Scientist: The site on this target, a DUF2691 domain-containing protein from Bacillus, includes a tryptophan at the very end of the chain. The binder is a 94-residue minibinder.

Target: MIRGMTFEIPNEYGRFLFEILLALKASSFEWMIAGEEGYFIENGELGRELFPENKMVMAGGDLMLYLSPYTCYLIFADLKAFPKGKAADDIRTYKDFLKSDCQIAILIVDSSYTAVYCKDRERTERLYRFCRERFSNAEYIKDENDRNELAVW

Starting binder: NKLKKLSKLFRMMRLIVKKILDSESDKEVKISDISNHSDDEEKNALLNEFLSDDSKKEIVEVLNEFKKEKDDSFDAKQSTMKKVRKIFRKAIFQ

The predicted pose of the binder on its target:
């Protein structure tokens, strides 16, 4: 019934992806990272690319360490969580998500609009409570109101 | 206000390129497909303010290379989008 949630991150420099990953307790997963446009902030300006490769696989602990020290600016982000050793790059629709080992999908579009799909009910509820206090317009994604593709491009 | 303009530019680039990459048409991509991408003259003017004719030409070349290869896989589209985004970044941030 509940598939995940949508919310809006501020169109600002920040650590919003790190905050989302922290609320999801993301370190136990392996993450496929694709299709993103984002930058570290260096000397108050857009610096080097956050994820410079077309596709990257990172252990969740490494991803959290990578993101923790620095402020970023996110335009597009596409991150998908898998059990360790199960990462794949063919998750494009909710149907693909359901039949795969993918457990979490994080999609950020246009520097603001964010969707998170999550199979685990407790992680979904935890993130929803966090987003309702921290971000704007947090709403559940349900079977009857979702036709979204699970890709930012 | 700077960040709002920036996000709007990347949104326009994403939508233009996605439309072209998802199109079934065999037609050659032209500079006018970038310059006149929208019925909204303000959107076209904003994009054209930041993209020189040389930058548009480079983008068109990448998109036509994609069309010639006849590979419409997700990976091919992603690779092409990444190349276009690099050209676009250079045009905006120089």
């Amino acid at each position: 019934m509940i598939r995940g949630m949508t919310f809006e991150i501020p169109n600002e420099y920040g650590r919003f992806l790190f905050e989302i990953l922290l609320a999801l307790k993301a370190s136990s997963f392996e993450w496929m990272i694709a299709g993103e446009e984002g930058y570290f902030i260096e000397n108050g300006e857009l610096g080097r690319e956050l994820f410079p490769e077309n596709k990257m696989v990172m252990a969740g602990g490494d991803l959290m360490l990578y993101l923790s020290p620095y402020t970023c600016y996110l335009i597009f982000a596409d991150l998908k969580a898998f059990p360790k050793g199960k990462a794949a790059d063919d998750i494009r629709t909710y149907k693909d998500f359901l039949k795969s080992d993918c457990q979490i999908a994080i999609l950020i579009v246009d520097s603001s609009y964010t969707a998170v799909y999550c199979k685990d009910r407790e992680r979904t509820e935890r993130l929803y409570r966090f987003c309702r206090e921290r971000f704007s317009n947090a709403e559940y994604i349900k079977d009857e109101n979702d036709r979204n593709e699970l890709a930012v491009w | 206000n700077k960040l709002k303009k920036l996000s709007k530019l990347f949104r326009m680039m994403r939508l233009i390129v996605k439309k072209i990459l998802d199109s079934e048409s065999d037609k050659e991509v032209k500079i006018s497909d970038i310059s006149n991408h929208s019925d909204d003259e303000e959107k076209n003017a904003l994009l054209n303010e930041f993209l020189s004719d040389d930058s548009k030409k480079e983008i068109v070349e990448v998109l036509n290379e994609f069309k010639k290869e006849k590979d419409d896989s997700f990976d091919a589209k992603q690779s092409t989008m990444k190349k276009v985004r690099k050209i676009f970044r250079k045009a905006i941030f120089q």

How does it sit?

Colleague: Its first and fifth helices lie across the target's strands and loops, near that terminal Trp153. All the structures and binding effects we discuss are computed, not measured. Each trial mutates the binder and is compared with the template, the best design so far.

Scientist: Take alanine in place of Leu6 and tyrosine in place of Phe74. The leucine touches the target's Tyr73, the phenylalanine its Arg92 and Trp153.

Colleague: The predicted effect is negative. Tyr74 keeps those partners and adds the target's Ala151, but Ala6 loses contact. The missing hydrophobic bulk may be the cost.

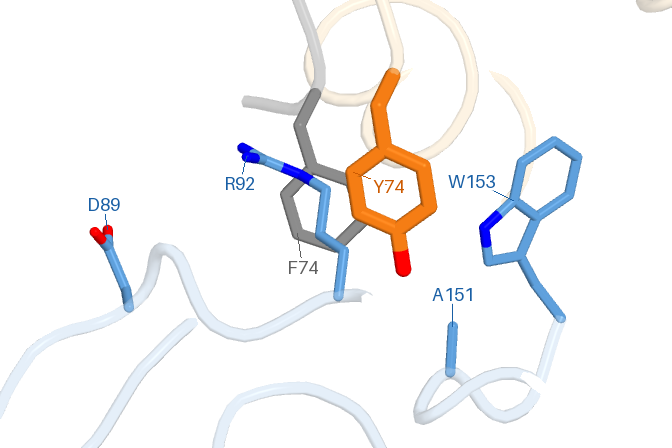
Tyrosine in place of Phe74 near Asp89, Arg92, Ala151 and Trp153, with the old side chain gray, the new orange and target residues blue. Here and below, any dashes link polar atoms that lie close in one sampled model; the description keeps to bonds found in a majority of the models.

Scientist: What about threonine in place of Ser7, which hydrogen-bonds to the target's Asn11, and isoleucine in place of Leu21, which has no lasting contact?

Colleague: The pair is predicted to be advantageous and becomes the template. Thr7 hydrogen-bonds to the target's Asn11, Tyr73 and Ser111 and rests against Asp110. Its methyl group may steady the hydroxyl, though Ile21, still out of contact, could contribute indirectly.

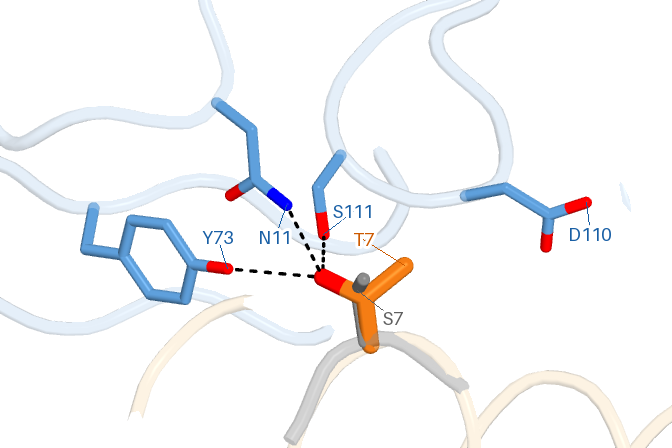
Threonine in place of Ser7, with the target's Asn11, Tyr73, Asp110 and Ser111.

Scientist: Next is methionine in place of Leu3 with glutamine in place of Lys18. Leu3 nestles among the target's Asn11, Glu12, Tyr13 and Tyr73, while Lys18 lies against Trp153 and hydrogen-bonds to its backbone.

Colleague: That is predicted to be very damaging. Met3 retains only the tyrosines, and Gln18 hardly reaches Trp153. Either loss could matter.

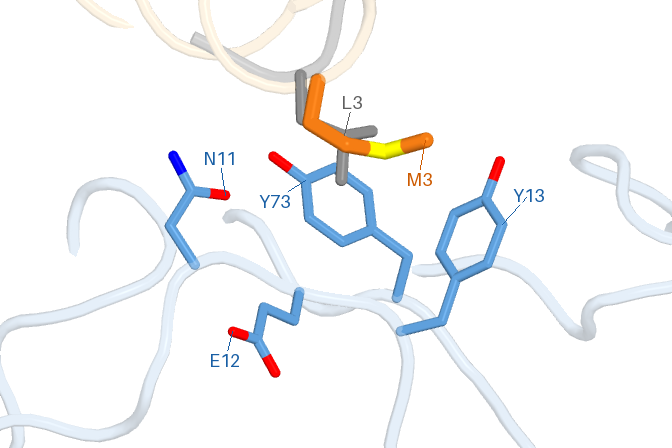
Methionine in place of Leu3, with the target's Asn11, Glu12, Tyr13 and Tyr73.

Scientist: And valine in place of Phe10 with threonine in place of Phe93? The first ring covers the target's Glu37, Ile75 and Phe76, the second its Tyr39 and Leu46.

Colleague: Here the predicted effect is negative. Val10 loses Glu37, and Thr93 only grazes its partners. Smaller side chains probably leave these largely hydrophobic patches underfilled.

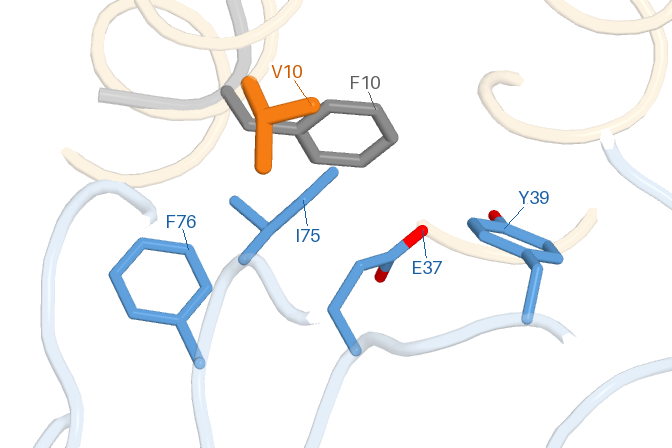
Valine in place of Phe10, with the target's Glu37, Tyr39, Ile75 and Phe76.

Scientist: Suppose we have phenylalanine in place of Leu6 and alanine in place of Arg14. Leu6 now meets the target's Tyr73 and Ile75. Arg14 touches its Phe76 and Trp153 and forms a salt bridge with Asp110.

Colleague: The predicted effect is strongly negative. Phe6 meets the target's Leu46 instead, and Ala14 keeps only Trp153. A displaced contact and a lost charge pair are both plausible causes.

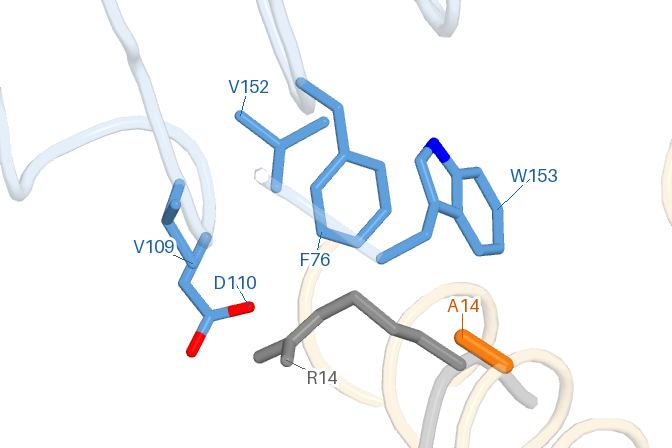
Alanine in place of Arg14, with the target's Phe76, Val109, Asp110, Val152 and Trp153.

Scientist: How about glutamine in place of that same Arg14, and histidine in place of Arg89? Arg89 forms salt bridges with the target's Glu37 and Glu49 and a hydrogen bond with Tyr39.

Colleague: Together they are predicted to be damaging. Gln14 keeps its aromatic neighbors and hydrogen-bonds to the target's Val152 backbone, while His89 just touches Tyr39. Both lose their salt bridges, suggesting this acidic surface prefers positive partners.

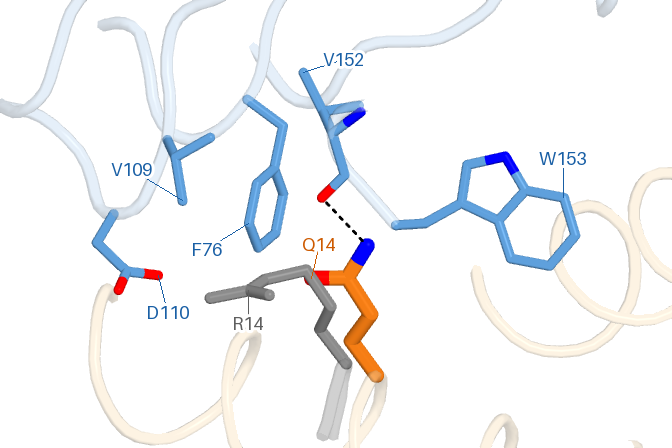
Glutamine in place of Arg14, with the target's Phe76, Val109, Asp110, Val152 and Trp153.

Scientist: Then consider lysine in place of Arg89, by those glutamates, and leucine in place of Phe10, over the target's Glu37, Ile75 and Phe76.

Colleague: This trial is predicted to be highly damaging. Lys89 preserves the salt bridges, though not the hydrogen bond to Tyr39, and Leu10 touches only Ile75. Keeping the charge apparently cannot offset those losses.

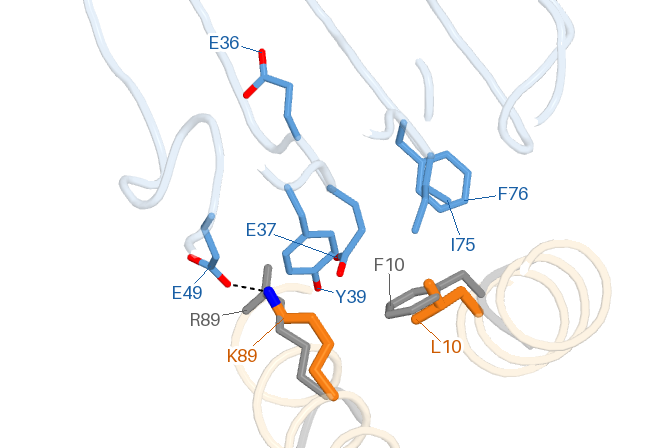
Lysine in place of Arg89 and leucine in place of Phe10, with the target's Glu37, Tyr39, Glu49, Ile75 and Phe76.

Scientist: What of methionine in place of Phe10, on that same patch, with aspartate in place of Ser23, a loop residue without lasting target contact?

Colleague: The predicted effect is negative. Met10 keeps the ring's partners and Asp23 gains none, so the contacts don't explain it. A flexible chain may simply fit less snugly than a ring.

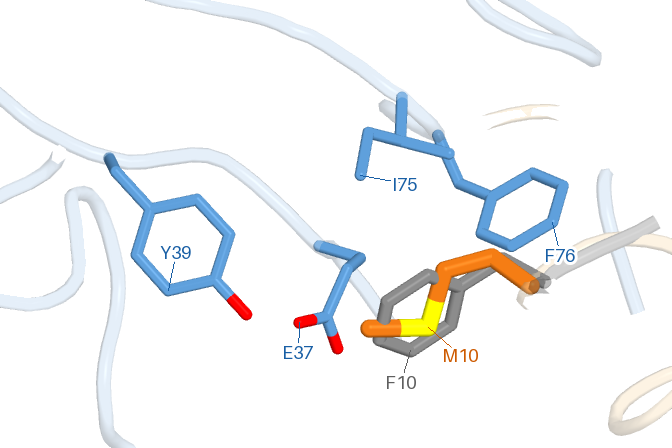
Methionine in place of Phe10, with the target's Glu37, Tyr39, Ile75 and Phe76.

Scientist: Now pair methionine in place of Phe10 with serine in place of Thr7, which hydrogen-bonds to the target's Asn11, Tyr73 and Ser111.

Colleague: That combination has a large negative predicted effect. Ser7 bonds only to Ser111, and Met10 loses Phe76. The steeper fall than in the previous trial suggests threonine's methyl matters.

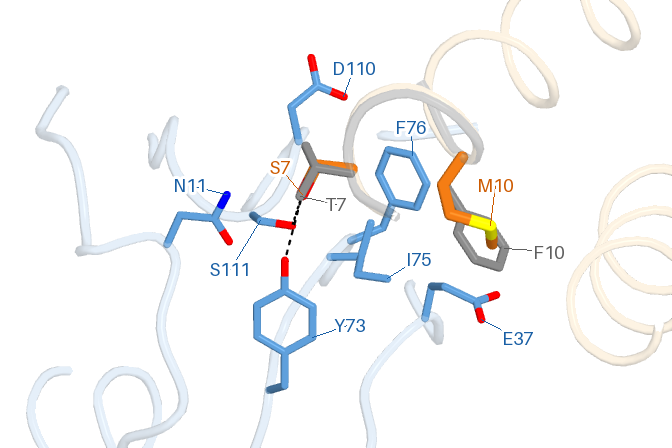
Serine in place of Thr7 and methionine in place of Phe10, with the target's Asn11, Glu37, Tyr73, Ile75, Phe76 and Ser111.

Scientist: What happens with glutamine in place of Leu6 and glutamate in place of Asp75? Leu6 touches the target's Tyr73 and Ile75, and Asp75 sits near its like-charged Asp89.

Colleague: They are predicted to be severely damaging. Gln6 loses contact, and the longer Glu75 approaches the target's Asp90 as well as Asp89. Lost packing and added repulsion probably combine.

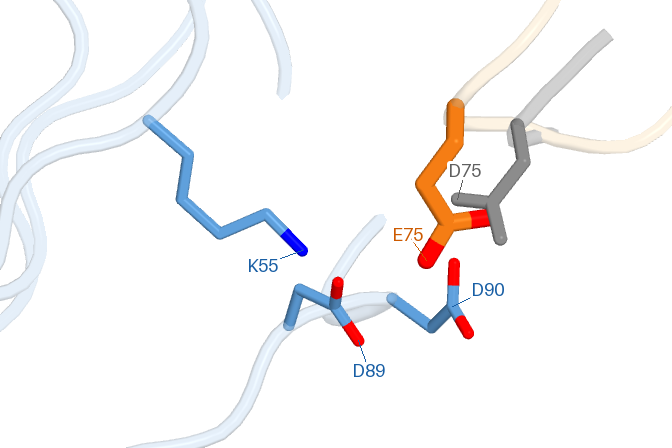
Glutamate in place of Asp75, with the target's Lys55, Asp89 and Asp90.

Scientist: Take arginine in place of Thr7, bonded to the target's Asn11, Tyr73 and Ser111, with glutamine in place of Lys18, against its Trp153.

Colleague: This is predicted to be tolerated, with no real change, so the template stays. Arg7 hydrogen-bonds to the target's Ser112 and Asp110 backbone, while Gln18 again only skims Trp153. Either Arg7 compensates, or Met3 was the main problem alongside Gln18 earlier.

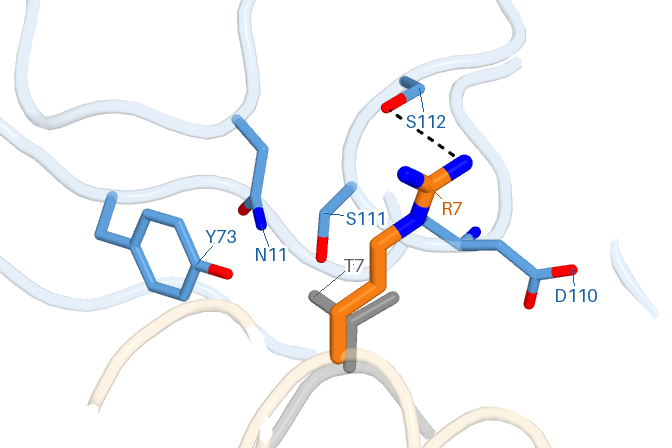
Arginine in place of Thr7, with the target's Asn11, Tyr73, Asp110, Ser111 and Ser112.

Scientist: And phenylalanine in place of Leu3 with glutamate in place of Lys4? Leu3 sits among the target's Asn11, Glu12, Tyr13 and Tyr73, while Lys4 just brushes Asn11.

Colleague: The predicted effect is sharply negative. Phe3 loses Asn11 and the backbone hydrogen bond to Tyr73, perhaps because the ring is too bulky. Glu4 remains marginal.

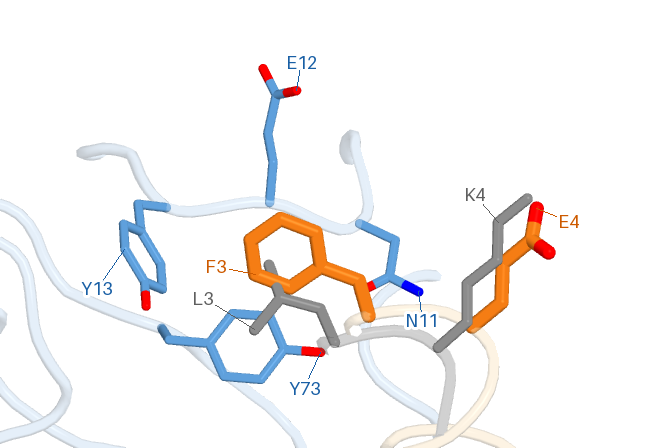
Phenylalanine in place of Leu3 and glutamate in place of Lys4, with the target's Asn11, Glu12, Tyr13 and Tyr73.

Scientist: What if glutamate in place of Lys4, near the target's Asn11, comes with glutamine in place of Asn1, which has no lasting contact?

Colleague: The predicted effect is neutral, and neither gains a contact. That points to Phe3 as the likely cause of the previous loss.

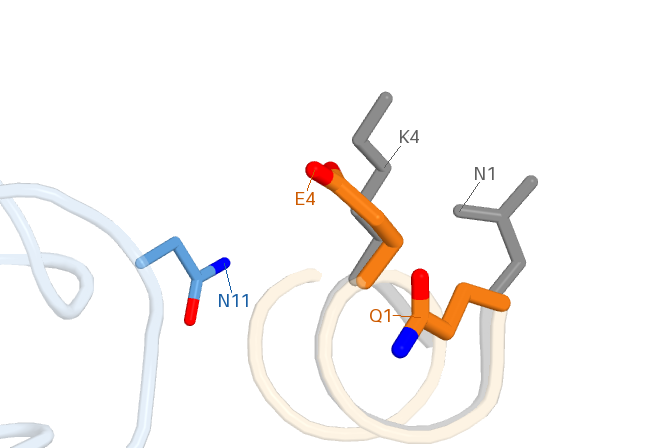
Glutamate in place of Lys4 and glutamine in place of Asn1, with the target's Asn11.

Scientist: Consider aspartate in place of Leu3, beside the target's Tyr13 and Tyr73, and tyrosine in place of Phe93, against its Tyr39 and Leu46.

Colleague: These mutations are predicted to be very damaging. Asp3 hydrogen-bonds to Tyr13 but loses Asn11 and Glu12, and Tyr93 loses Tyr39. Both spots may prefer nonpolar side chains.

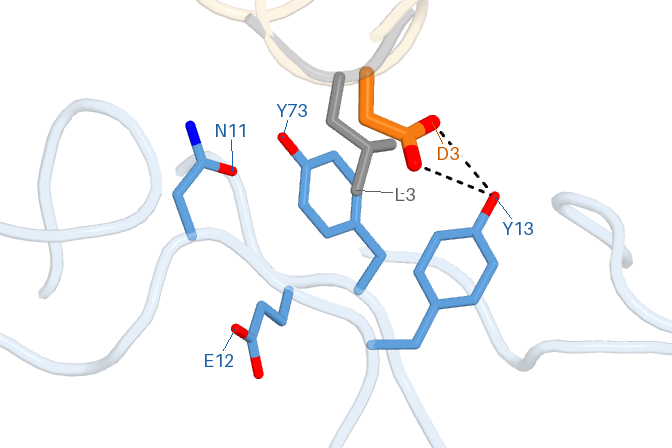
Aspartate in place of Leu3, with the target's Asn11, Glu12, Tyr13 and Tyr73.

Scientist: How about leucine in place of both Phe74 and Gln78? In the template, Phe74 touches the target's Arg92, and Gln78 has no stable partner.

Colleague: The predicted effect is positive, and this becomes the template. Leu74 meets the target's Asp89 and Asp90, while Leu78 settles against its Ala34, Asn54 and Lys55. The fifth helix probably fits these loops more closely, though neither mutation can be credited alone.

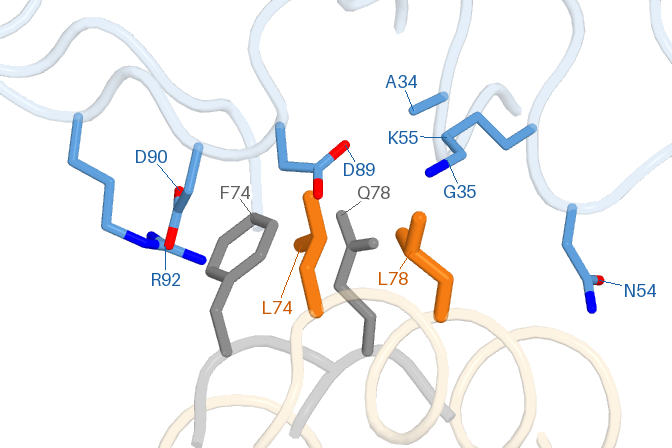
Leucine in place of Gln78 and Phe74, with the target's Ala34, Asn54, Lys55, Asp89, Asp90 and Arg92.

Scientist: Next comes glutamate in place of Phe10, over the target's Glu37, Ile75 and Phe76, with leucine in place of Phe93, by its Tyr39 and Leu46.

Colleague: The pair is predicted to be heavily damaging. Glu10 loses Phe76 and brings negative charge beside Glu37, which likely repels it. Leu93 keeps only Leu46.

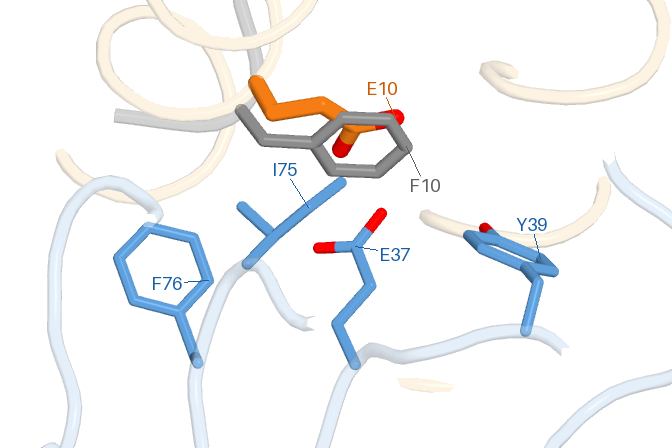
Glutamate in place of Phe10, with the target's Glu37, Tyr39, Ile75 and Phe76.

Scientist: And glutamine in place of Arg11 with isoleucine in place of Lys18? Arg11 forms a salt bridge with the target's Asp110, and Lys18 lies against Trp153, near Arg92.

Colleague: The predicted effect is strongly negative. The complex has no reliable modelled arrangement, so new contacts can't be described. Losing the salt bridge is one possible cause.

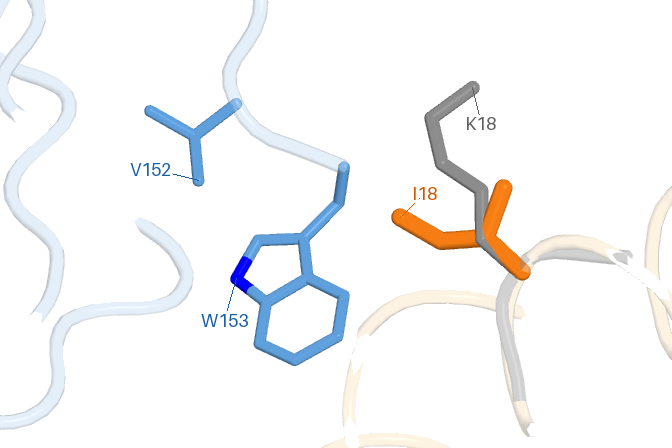
Isoleucine in place of Lys18, laid onto the earlier design's pose, with the target's Val152 and Trp153.

Scientist: What about arginine in place of Leu78 and histidine in place of Lys82? Leu78 touches the target's Ala34, Asn54 and Lys55. Lys82 touches Asn54 and hydrogen-bonds to the Pro52 backbone.

Colleague: This is predicted to be advantageous and is carried forward. Arg78 stays against Asn54 and Lys55 and gains a salt bridge with the target's Asp89, while His82 keeps only Asn54. The bridge may outweigh repulsion from Lys55, although His82 could also contribute.

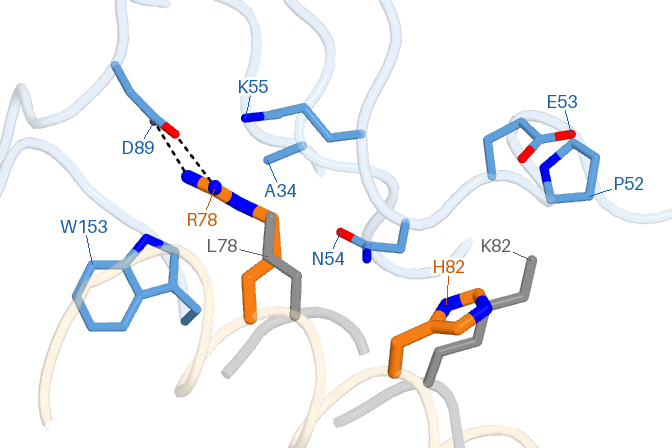
Arginine in place of Leu78 and histidine in place of Lys82, with the target's Pro52, Asn54, Lys55 and Asp89.

Scientist: Which design is best overall?

Colleague: That one, carrying Thr7, Ile21, Leu74, Arg78 and His82. It is predicted to be far better than the start, with a confidently modelled interface.

Final binder: NKLKKLTKLFRMMRLIVKKIIDSESDKEVKISDISNHSDDEEKNALLNEFLSDDSKKEIVEVLNEFKKEKDDSLDAKRSTMHKVRKIFRKAIFQ

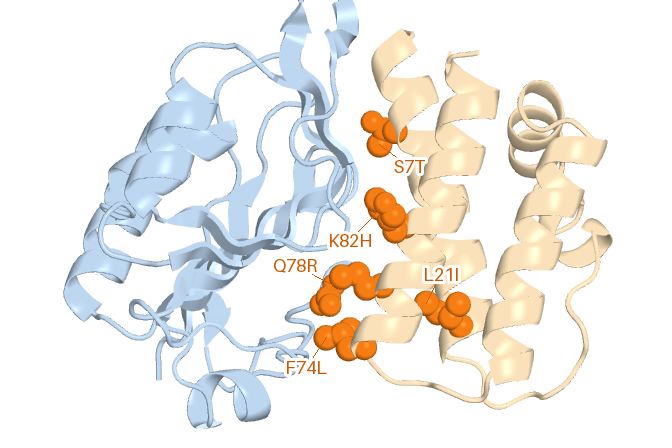
The whole final complex, with the target pale blue, the binder pale orange and side chains that differ from the start as orange spheres.

Scientist: So what does this target want from a binder?

Colleague: With the caution that mutations came in pairs, the predictions favor nonpolar anchors of the right shape: Leu3 and Leu6 around the target's Tyr73, Phe10 over its Ile75 and Phe76, and Phe93 against its Tyr39 and Leu46. Position 7 suits a hydrogen-bonding side chain larger than serine, preferably threonine.

Around these, they favor long, positive side chains: the binder's Arg11 by the target's Asp110, Arg14 by its Phe76 and Val152, Lys18 by Trp153, Arg78 by Asp89, and Arg85 and Arg89 by Glu37. The binder's Leu74 and His82 accompany gains along the loops, while positions 1 and 4 seem permissive. The predictions argue against resizing the anchors or making them polar, neutralizing the interface arginines, and bringing acidic side chains toward the target's Glu37, Asp89 or Asp90.